Reading the interface of a minibinder against a DUF4430 domain

The target was a DUF4430 domain-containing protein from Rhodopirellula, possibly a single domain of it: MIEDYAPTGEVTFDFVIDDETTKSYVVDNVAAGSTLETLMRNLSSPKMEIGGEGTTAFVNSIEGIATNATRGWTYTVDGEFATKGIGTMELNPPTKIVWKYTTFEEATAEKE

The starting binder was a minibinder of 63 residues: MIIFENLTKEEAAEVVEKFVKEAEEKGYSASKFWQTIYLAYMSEEDYEEELELGGKTIIIKKN

Here is the predicted structure of the unmutated complex.
């Protein structure tokens, strides 16, 4: 049973752009159950291209850096690699989201 | 029609490399292919998605 009132809290984003640059953002008063997609589409920075919507939403690029044959964007939620797309990922603040531009092997390293 | 079911890590890496490259070359979304294959491998639940590439239907699934 869900509580009477959904709690709100802070979601922090780290976007790891390269070896020397991480851009960090804080979104306050996020209601539990909000999707990651909703939050990301409402950020004014970094510049992101997000395709699809809902269950098919996906990130094309962050800061002009696009997925290619060798690297793509993936995220962790409180240190754990994502197992859901951004439109399906419901947040339970406080939450820390880290986006990294990695090889497929790096993105799947913790899963056997 | 091509079907990939319950890809191993090594198989998923090969599928990503080949199909993301082909998608980019043919003007399809590299990111959608990359994410779909990633999620099919990483998902903790049953997963099935359909991708379109140059008139081919590609089914990626996990049971």
């Amino acid at each position: 049973m869900i509580e009477d009132y959904a709690p709100t809290g802070e979601v922090t984003f780290d976007f790891v752009i390269d070896d020397e640059t991480t851009k960090s953002y804080v979104v306050d008063n996020v209601a539990a159950g909000s999707t990651l997609e909703t939050l990301m589409r409402n950020l004014s920075s970094p510049k992101m291209e997000i395709g699809g919507e809902g269950t098919t939403a996906f990130v094309n690029s962050i800061e002009g850096i696009a997925t290619n044959a060798t690297r793509g964007w993936t995220y962790t939620v409180d240190g754990e690699f994502a197992t859901k797309g951004i439109g399906t990922m419901e947040l339970n603040p406080p939450t820390k989201i880290v986006w990294k531009y990695t090889t497929f092997e790096e993105a799947t390293a913790e899963k056997e | 029609m091509i079907i990939f079911e319950n890809l191993t890590k090594e198989e998923a890496a090969e599928v990503v490399e080949k199909f993301v490259k082909e998608a980019e070359e043919k003007g399809y979304s590299a990111s959608k292919f990359w994410q779909t294959i990633y999620l099919a491998y990483m998902s903790e639940e049953d997963y099935e998605e359909e991708l379109e590439l140059g008139g081919k239907t590609i089914i990626i699934k996990k049971n």

The site on the target combined a helix bearing F104, A107 and T108, strand residues including F58, N60 and T74, and loops around A69, K84 and K111. The binder met it mainly with helix 1 and helix 2. All structures and outcomes described here were computed, and none was measured experimentally. Each design was made from, and compared with, the best so far, called the reference.

The first design carried Y41W, in binder helix 2, where the tyrosine had rested on target T108 and K111. The result was a predicted loss. The tryptophan lay against F104 and T108 and formed a backbone hydrogen bond with K111, but binder Y38 lost contact with target A82. The larger ring may have disturbed its neighbour one turn away.

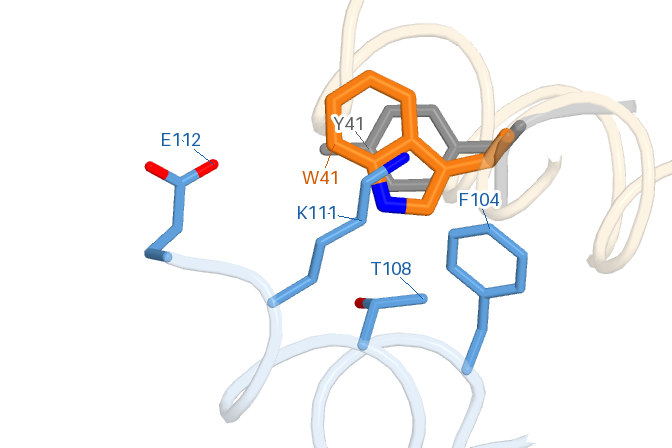
Y41W beside target F104, T108, K111 and E112, with the old side chain in gray, the new one in orange and target residues in blue. The close-ups each come from a single predicted structure, whose polar contacts are dashed; the description keeps to bonds found in a majority of the models.

K21I replaced a helix 1 lysine that had only grazed target A69. The modelled interaction stayed about the same. Isoleucine did pack against A69, but a small contact at the rim was apparently worth little, and the starting design remained the reference.

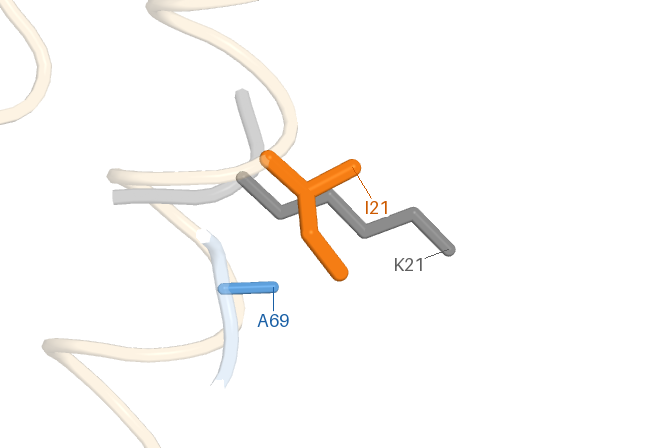
K21I with target A69.

In helix 2, L39N changed a leucine that had lain against target K84 and G85. This weakened the modelled interaction. Asparagine hardly reached that loop, and the hydrogen bonds from binder K9 and Q35 to the backbones of target T108 and A57 disappeared. Leucine probably covered the exposed glycine and the hydrocarbon stem of the lysine better than a polar amide could.

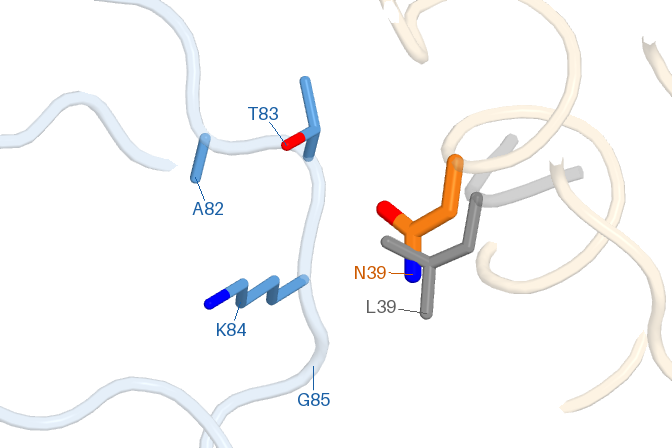
L39N with target A82, T83, K84 and G85.

S31A and W34Y were made together in helix 2. The serine had touched target F58 and hydrogen bonded to N60 and T67, while the tryptophan had spread across T67, R71, G72, T74, T103 and F104. The pair gave a predicted loss. Alanine stayed on F58 and N60 without the hydrogen bonds. Tyrosine kept T67, G72 and F104 and bonded to the backbone of T102, but left R71, T74 and T103. Either mutation, or both, could have been responsible.

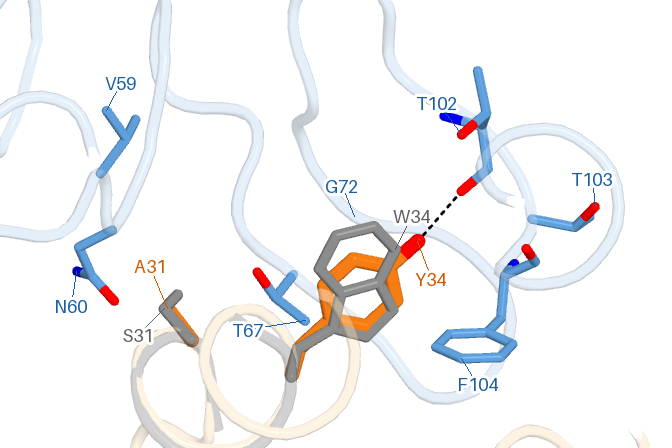
W34Y and S31A among target V59, N60, T67, G72, T102, T103 and F104.

E17M altered a helix 1 glutamate at the very edge of contact with target A69. No appreciable change was predicted. Methionine was just as marginal, suggesting that this position had too little target surface within reach to use a hydrophobic side chain.

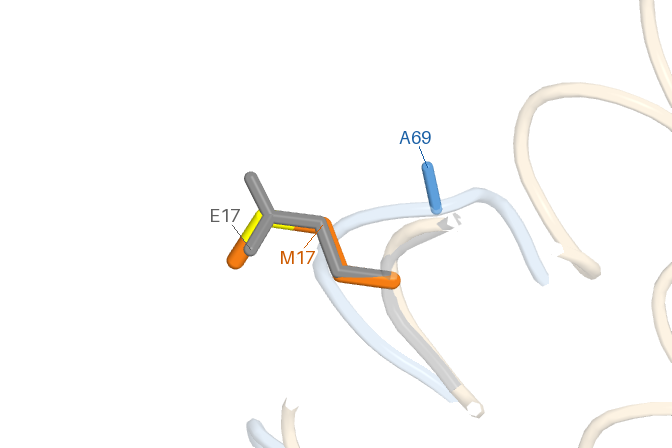
E17M near target A69.

Its neighbour was changed by V16M, where the valine had packed against target F104. The modelled interaction got stronger, and this design became the reference. Methionine also lay on F104, and binder Y41 now reached that ring too. A longer, flexible side chain plausibly fitted around the phenylalanine better than the short, branched valine had.

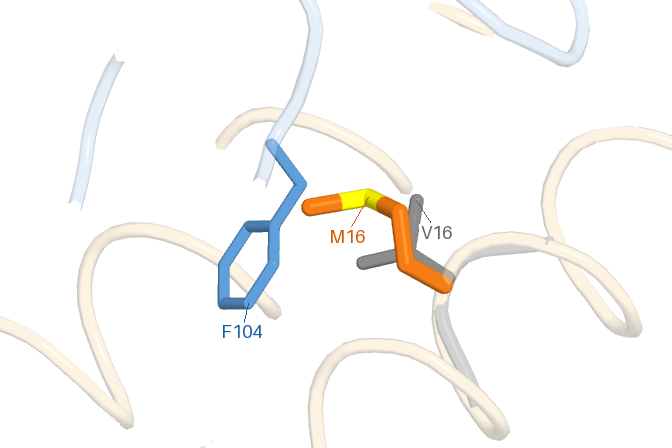
V16M with target F104.

S29D lay in the binder loop before helix 2, where the serine was by now only brushing target F58. A predicted loss followed. Aspartate made a hydrogen bond to N60, but binder S31 lost its bond to the N60 backbone, Q35 lost its bond to A57, and W34 left T103. The new polar contact seems to have come at the expense of existing ones.

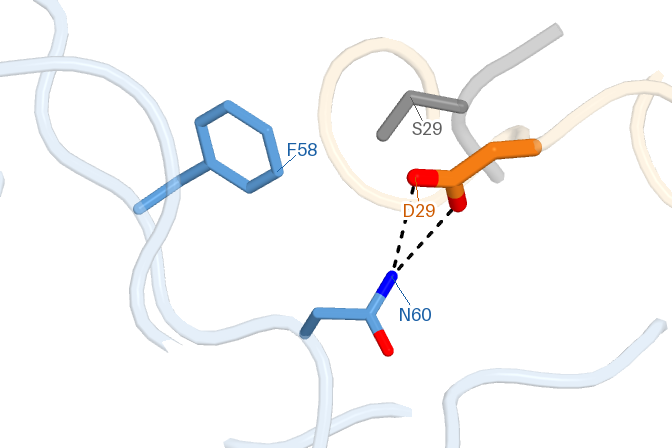
S29D with target F58 and N60.

K32Y exchanged a helix 2 lysine that had leaned on target F58. The modelled interaction was essentially unchanged. Tyrosine kept F58 and added T56, so either a ring or the long stem of lysine appeared able to serve here. Lysine was retained.

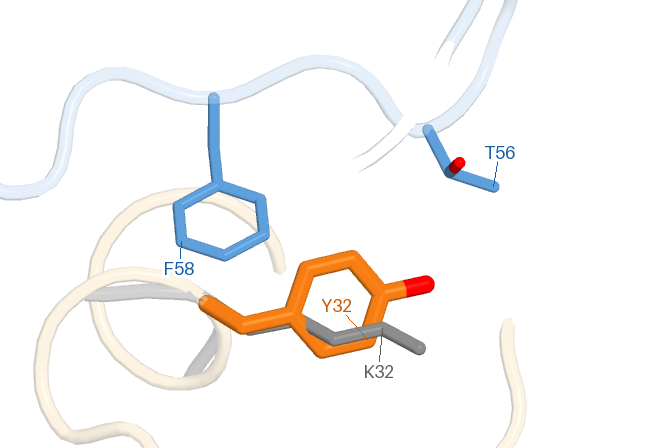
K32Y with target T56 and F58.

One turn along, Q35W replaced a glutamine that had packed on target F58 and hydrogen bonded to the backbone of A57. The prediction showed neither gain nor loss. Tryptophan gave up the bond and touched F58, T74, Y75 and G85. The wider contact may simply have offset the missing bond, or neither may have mattered much. The mutation was not kept.

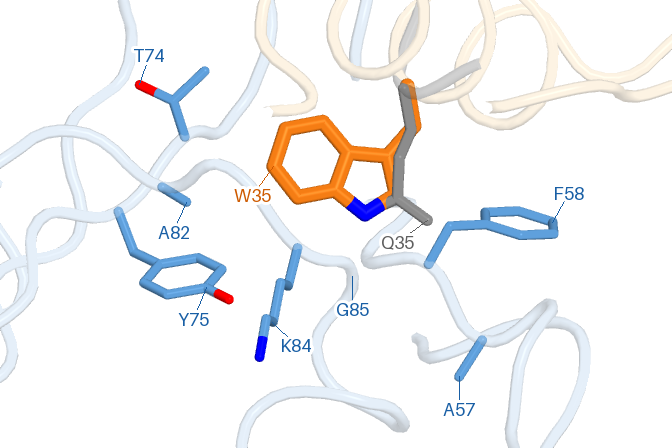
Q35W among target A57, F58, T74, Y75, A82, K84 and G85.

E49L changed a glutamate in binder strand 2 that had scarcely met target T55. The modelled interaction became weaker. Leucine came no closer to packing on T55. Elsewhere binder W34 lost target T103 and F104, and Y38 lost A82 while gaining F104. The local contacts did not explain why these distant residues shifted.

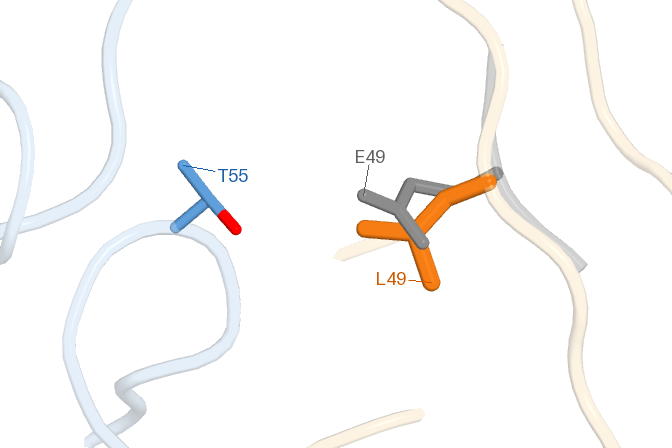
E49L near target T55.

The next design combined S31A and Q35N in helix 2. Both old residues had touched target F58, with the serine hydrogen bonded to T67 and the N60 backbone, and the glutamine to the A57 backbone. Together the mutations produced a predicted gain, and both joined M16 in the new reference. Alanine packed on F58, N60 and T67, and asparagine on F58, with none of those hydrogen bonds left. Smaller side chains may have let the helix settle more comfortably on the target strand, although neither mutation could be credited alone.

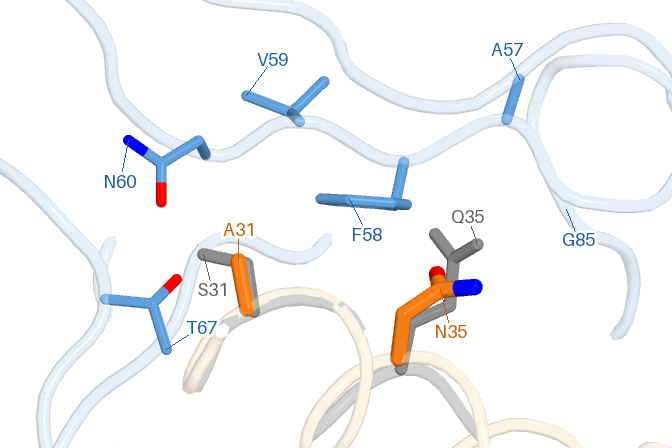
S31A and Q35N with target A57, F58, V59, N60, T67 and G85.

W34F was then made on its own, at the tryptophan that spanned target T67, R71, G72, T74, T103 and F104. Predicted binding held roughly level. Phenylalanine let go of T103 and F104 but kept the rest, including R71 and T74, which tyrosine had lost in the earlier pair. Covering the patch from T67 to T74 was probably the main job of this ring. Tryptophan stayed in the reference.

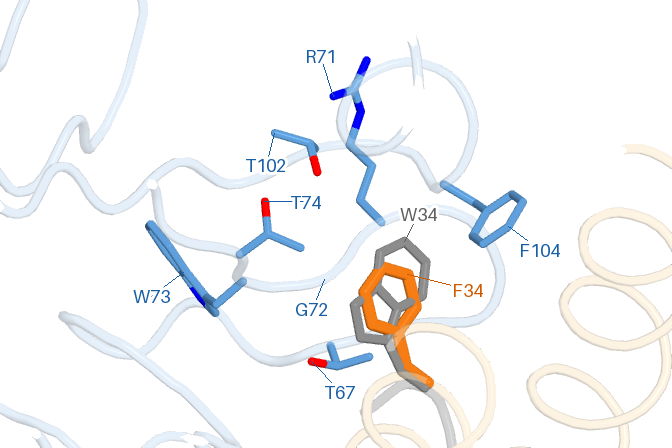
W34F among target T67, R71, G72, W73, T74, T102 and F104.

A31S came paired with E45F. The alanine had sat against target F58, N60 and T67, and the glutamate, in the loop after helix 2, had only skimmed K84. Here the modelled interaction got weaker. Serine recovered its hydrogen bonds to N60 and T67, and phenylalanine packed on K84, but binder A30 lost target T67 and Y38 lost A82. The added contacts may have tilted helix 2, and the two mutations could not be judged separately.

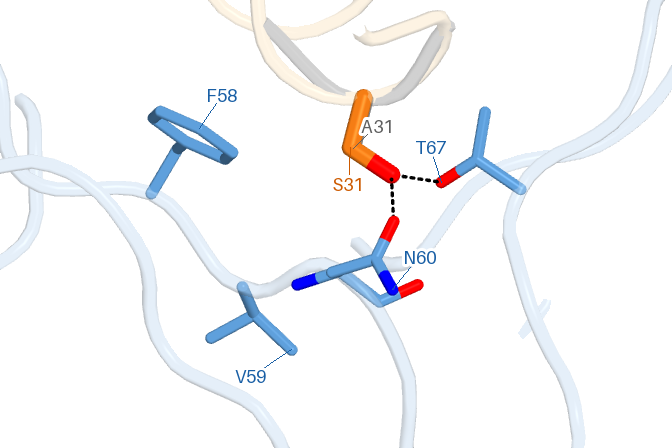
A31S with target F58, V59, N60 and T67.

V15A shortened a helix 1 valine that had no lasting contact with the target. The modelled interaction remained much as before. Alanine made no steady contact either, as suited a position outside the interface, and the reference was unchanged.

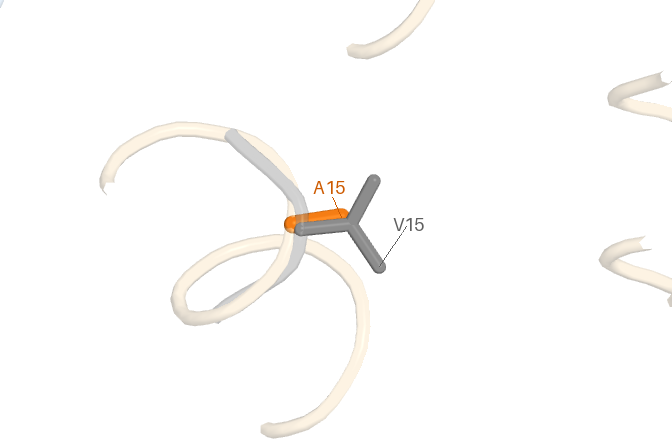
V15A, with no target residue close enough to be drawn.

K32R and Y38F were introduced together in helix 2. The lysine had touched target F58, and the tyrosine had packed on T74, A82, A107 and T108 while hydrogen bonding to the A82 backbone. The outcome was a predicted loss. Arginine stayed on F58, whereas phenylalanine gained F104 but lost A82 and the bond. Binder K9 formed a salt bridge with target E105, while binder E24, A30 and W34 each lost a contact. The missing hydroxyl was a plausible cause, since position 32 had tolerated tyrosine, but it was never isolated.

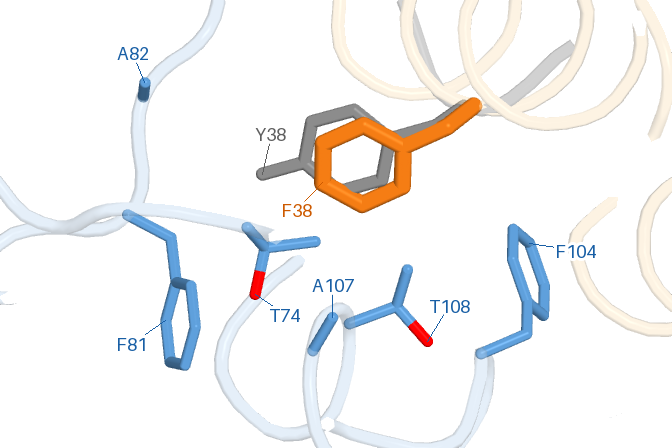
Y38F with target T74, F81, A82, F104, A107 and T108.

E24L replaced a helix 1 glutamate that had packed on target N68 and hydrogen bonded to the backbone of A69. It brought a predicted gain and became the reference. Leucine lay against both N68 and A69, although binder A31 slipped from target T67 and Y38 from T108. A nonpolar side chain could probably cover this loop without the cost of stripping water from a charged group.

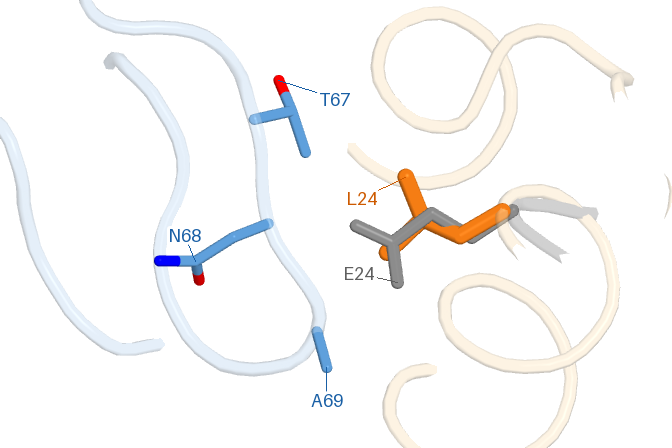
E24L with target T67, N68 and A69.

The best design overall carried V16M, E24L, S31A and Q35N. It showed a large predicted gain over the start, and its interface was modelled with confidence: MIIFENLTKEEAAEVMEKFVKEALEKGYSAAKFWNTIYLAYMSEEDYEEELELGGKTIIIKKN

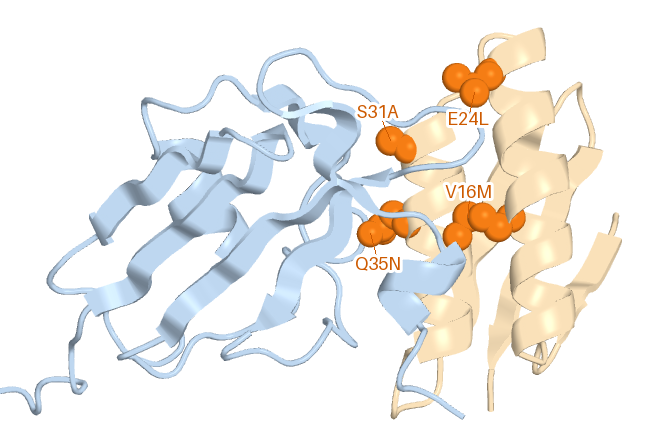
The whole final complex, with the target in pale blue, the binder in pale orange and the side chains that differ from the start as orange spheres.

On helix 1 of the binder, the predictions favored nonpolar cover for two parts of the target. Methionine at 16 joined binder A12, A13 and Y41 around target F104, and leucine at 24 lay on the N68 and A69 loop. Binder K9, never varied, hydrogen bonded to the backbone of target T108.

On helix 2, they favored alanine at 31 and asparagine at 35, as a pair, against target F58 and N60. Position 34 was served equally by tryptophan or phenylalanine over target T67, R71, G72 and T74. Leucine at 39 suited target K84 and G85, and tyrosine at 41 suited T108 and K111. Tyrosine also seemed worth keeping at 38, where its bond to target A82 survived into the best design. Binder positions 15, 17, 21 and 32 were indifferent to the single mutations tried.

The predictions disfavored tryptophan at 41, asparagine at 39, aspartate at 29 and leucine at 49. Extra hydrogen bonds or bulk were no guarantee of a predicted gain, and the weaker designs all gave up contacts elsewhere, often between binder Y38 and target A82. What the models favored was well-fitted nonpolar packing that left the seating of helix 2 largely intact.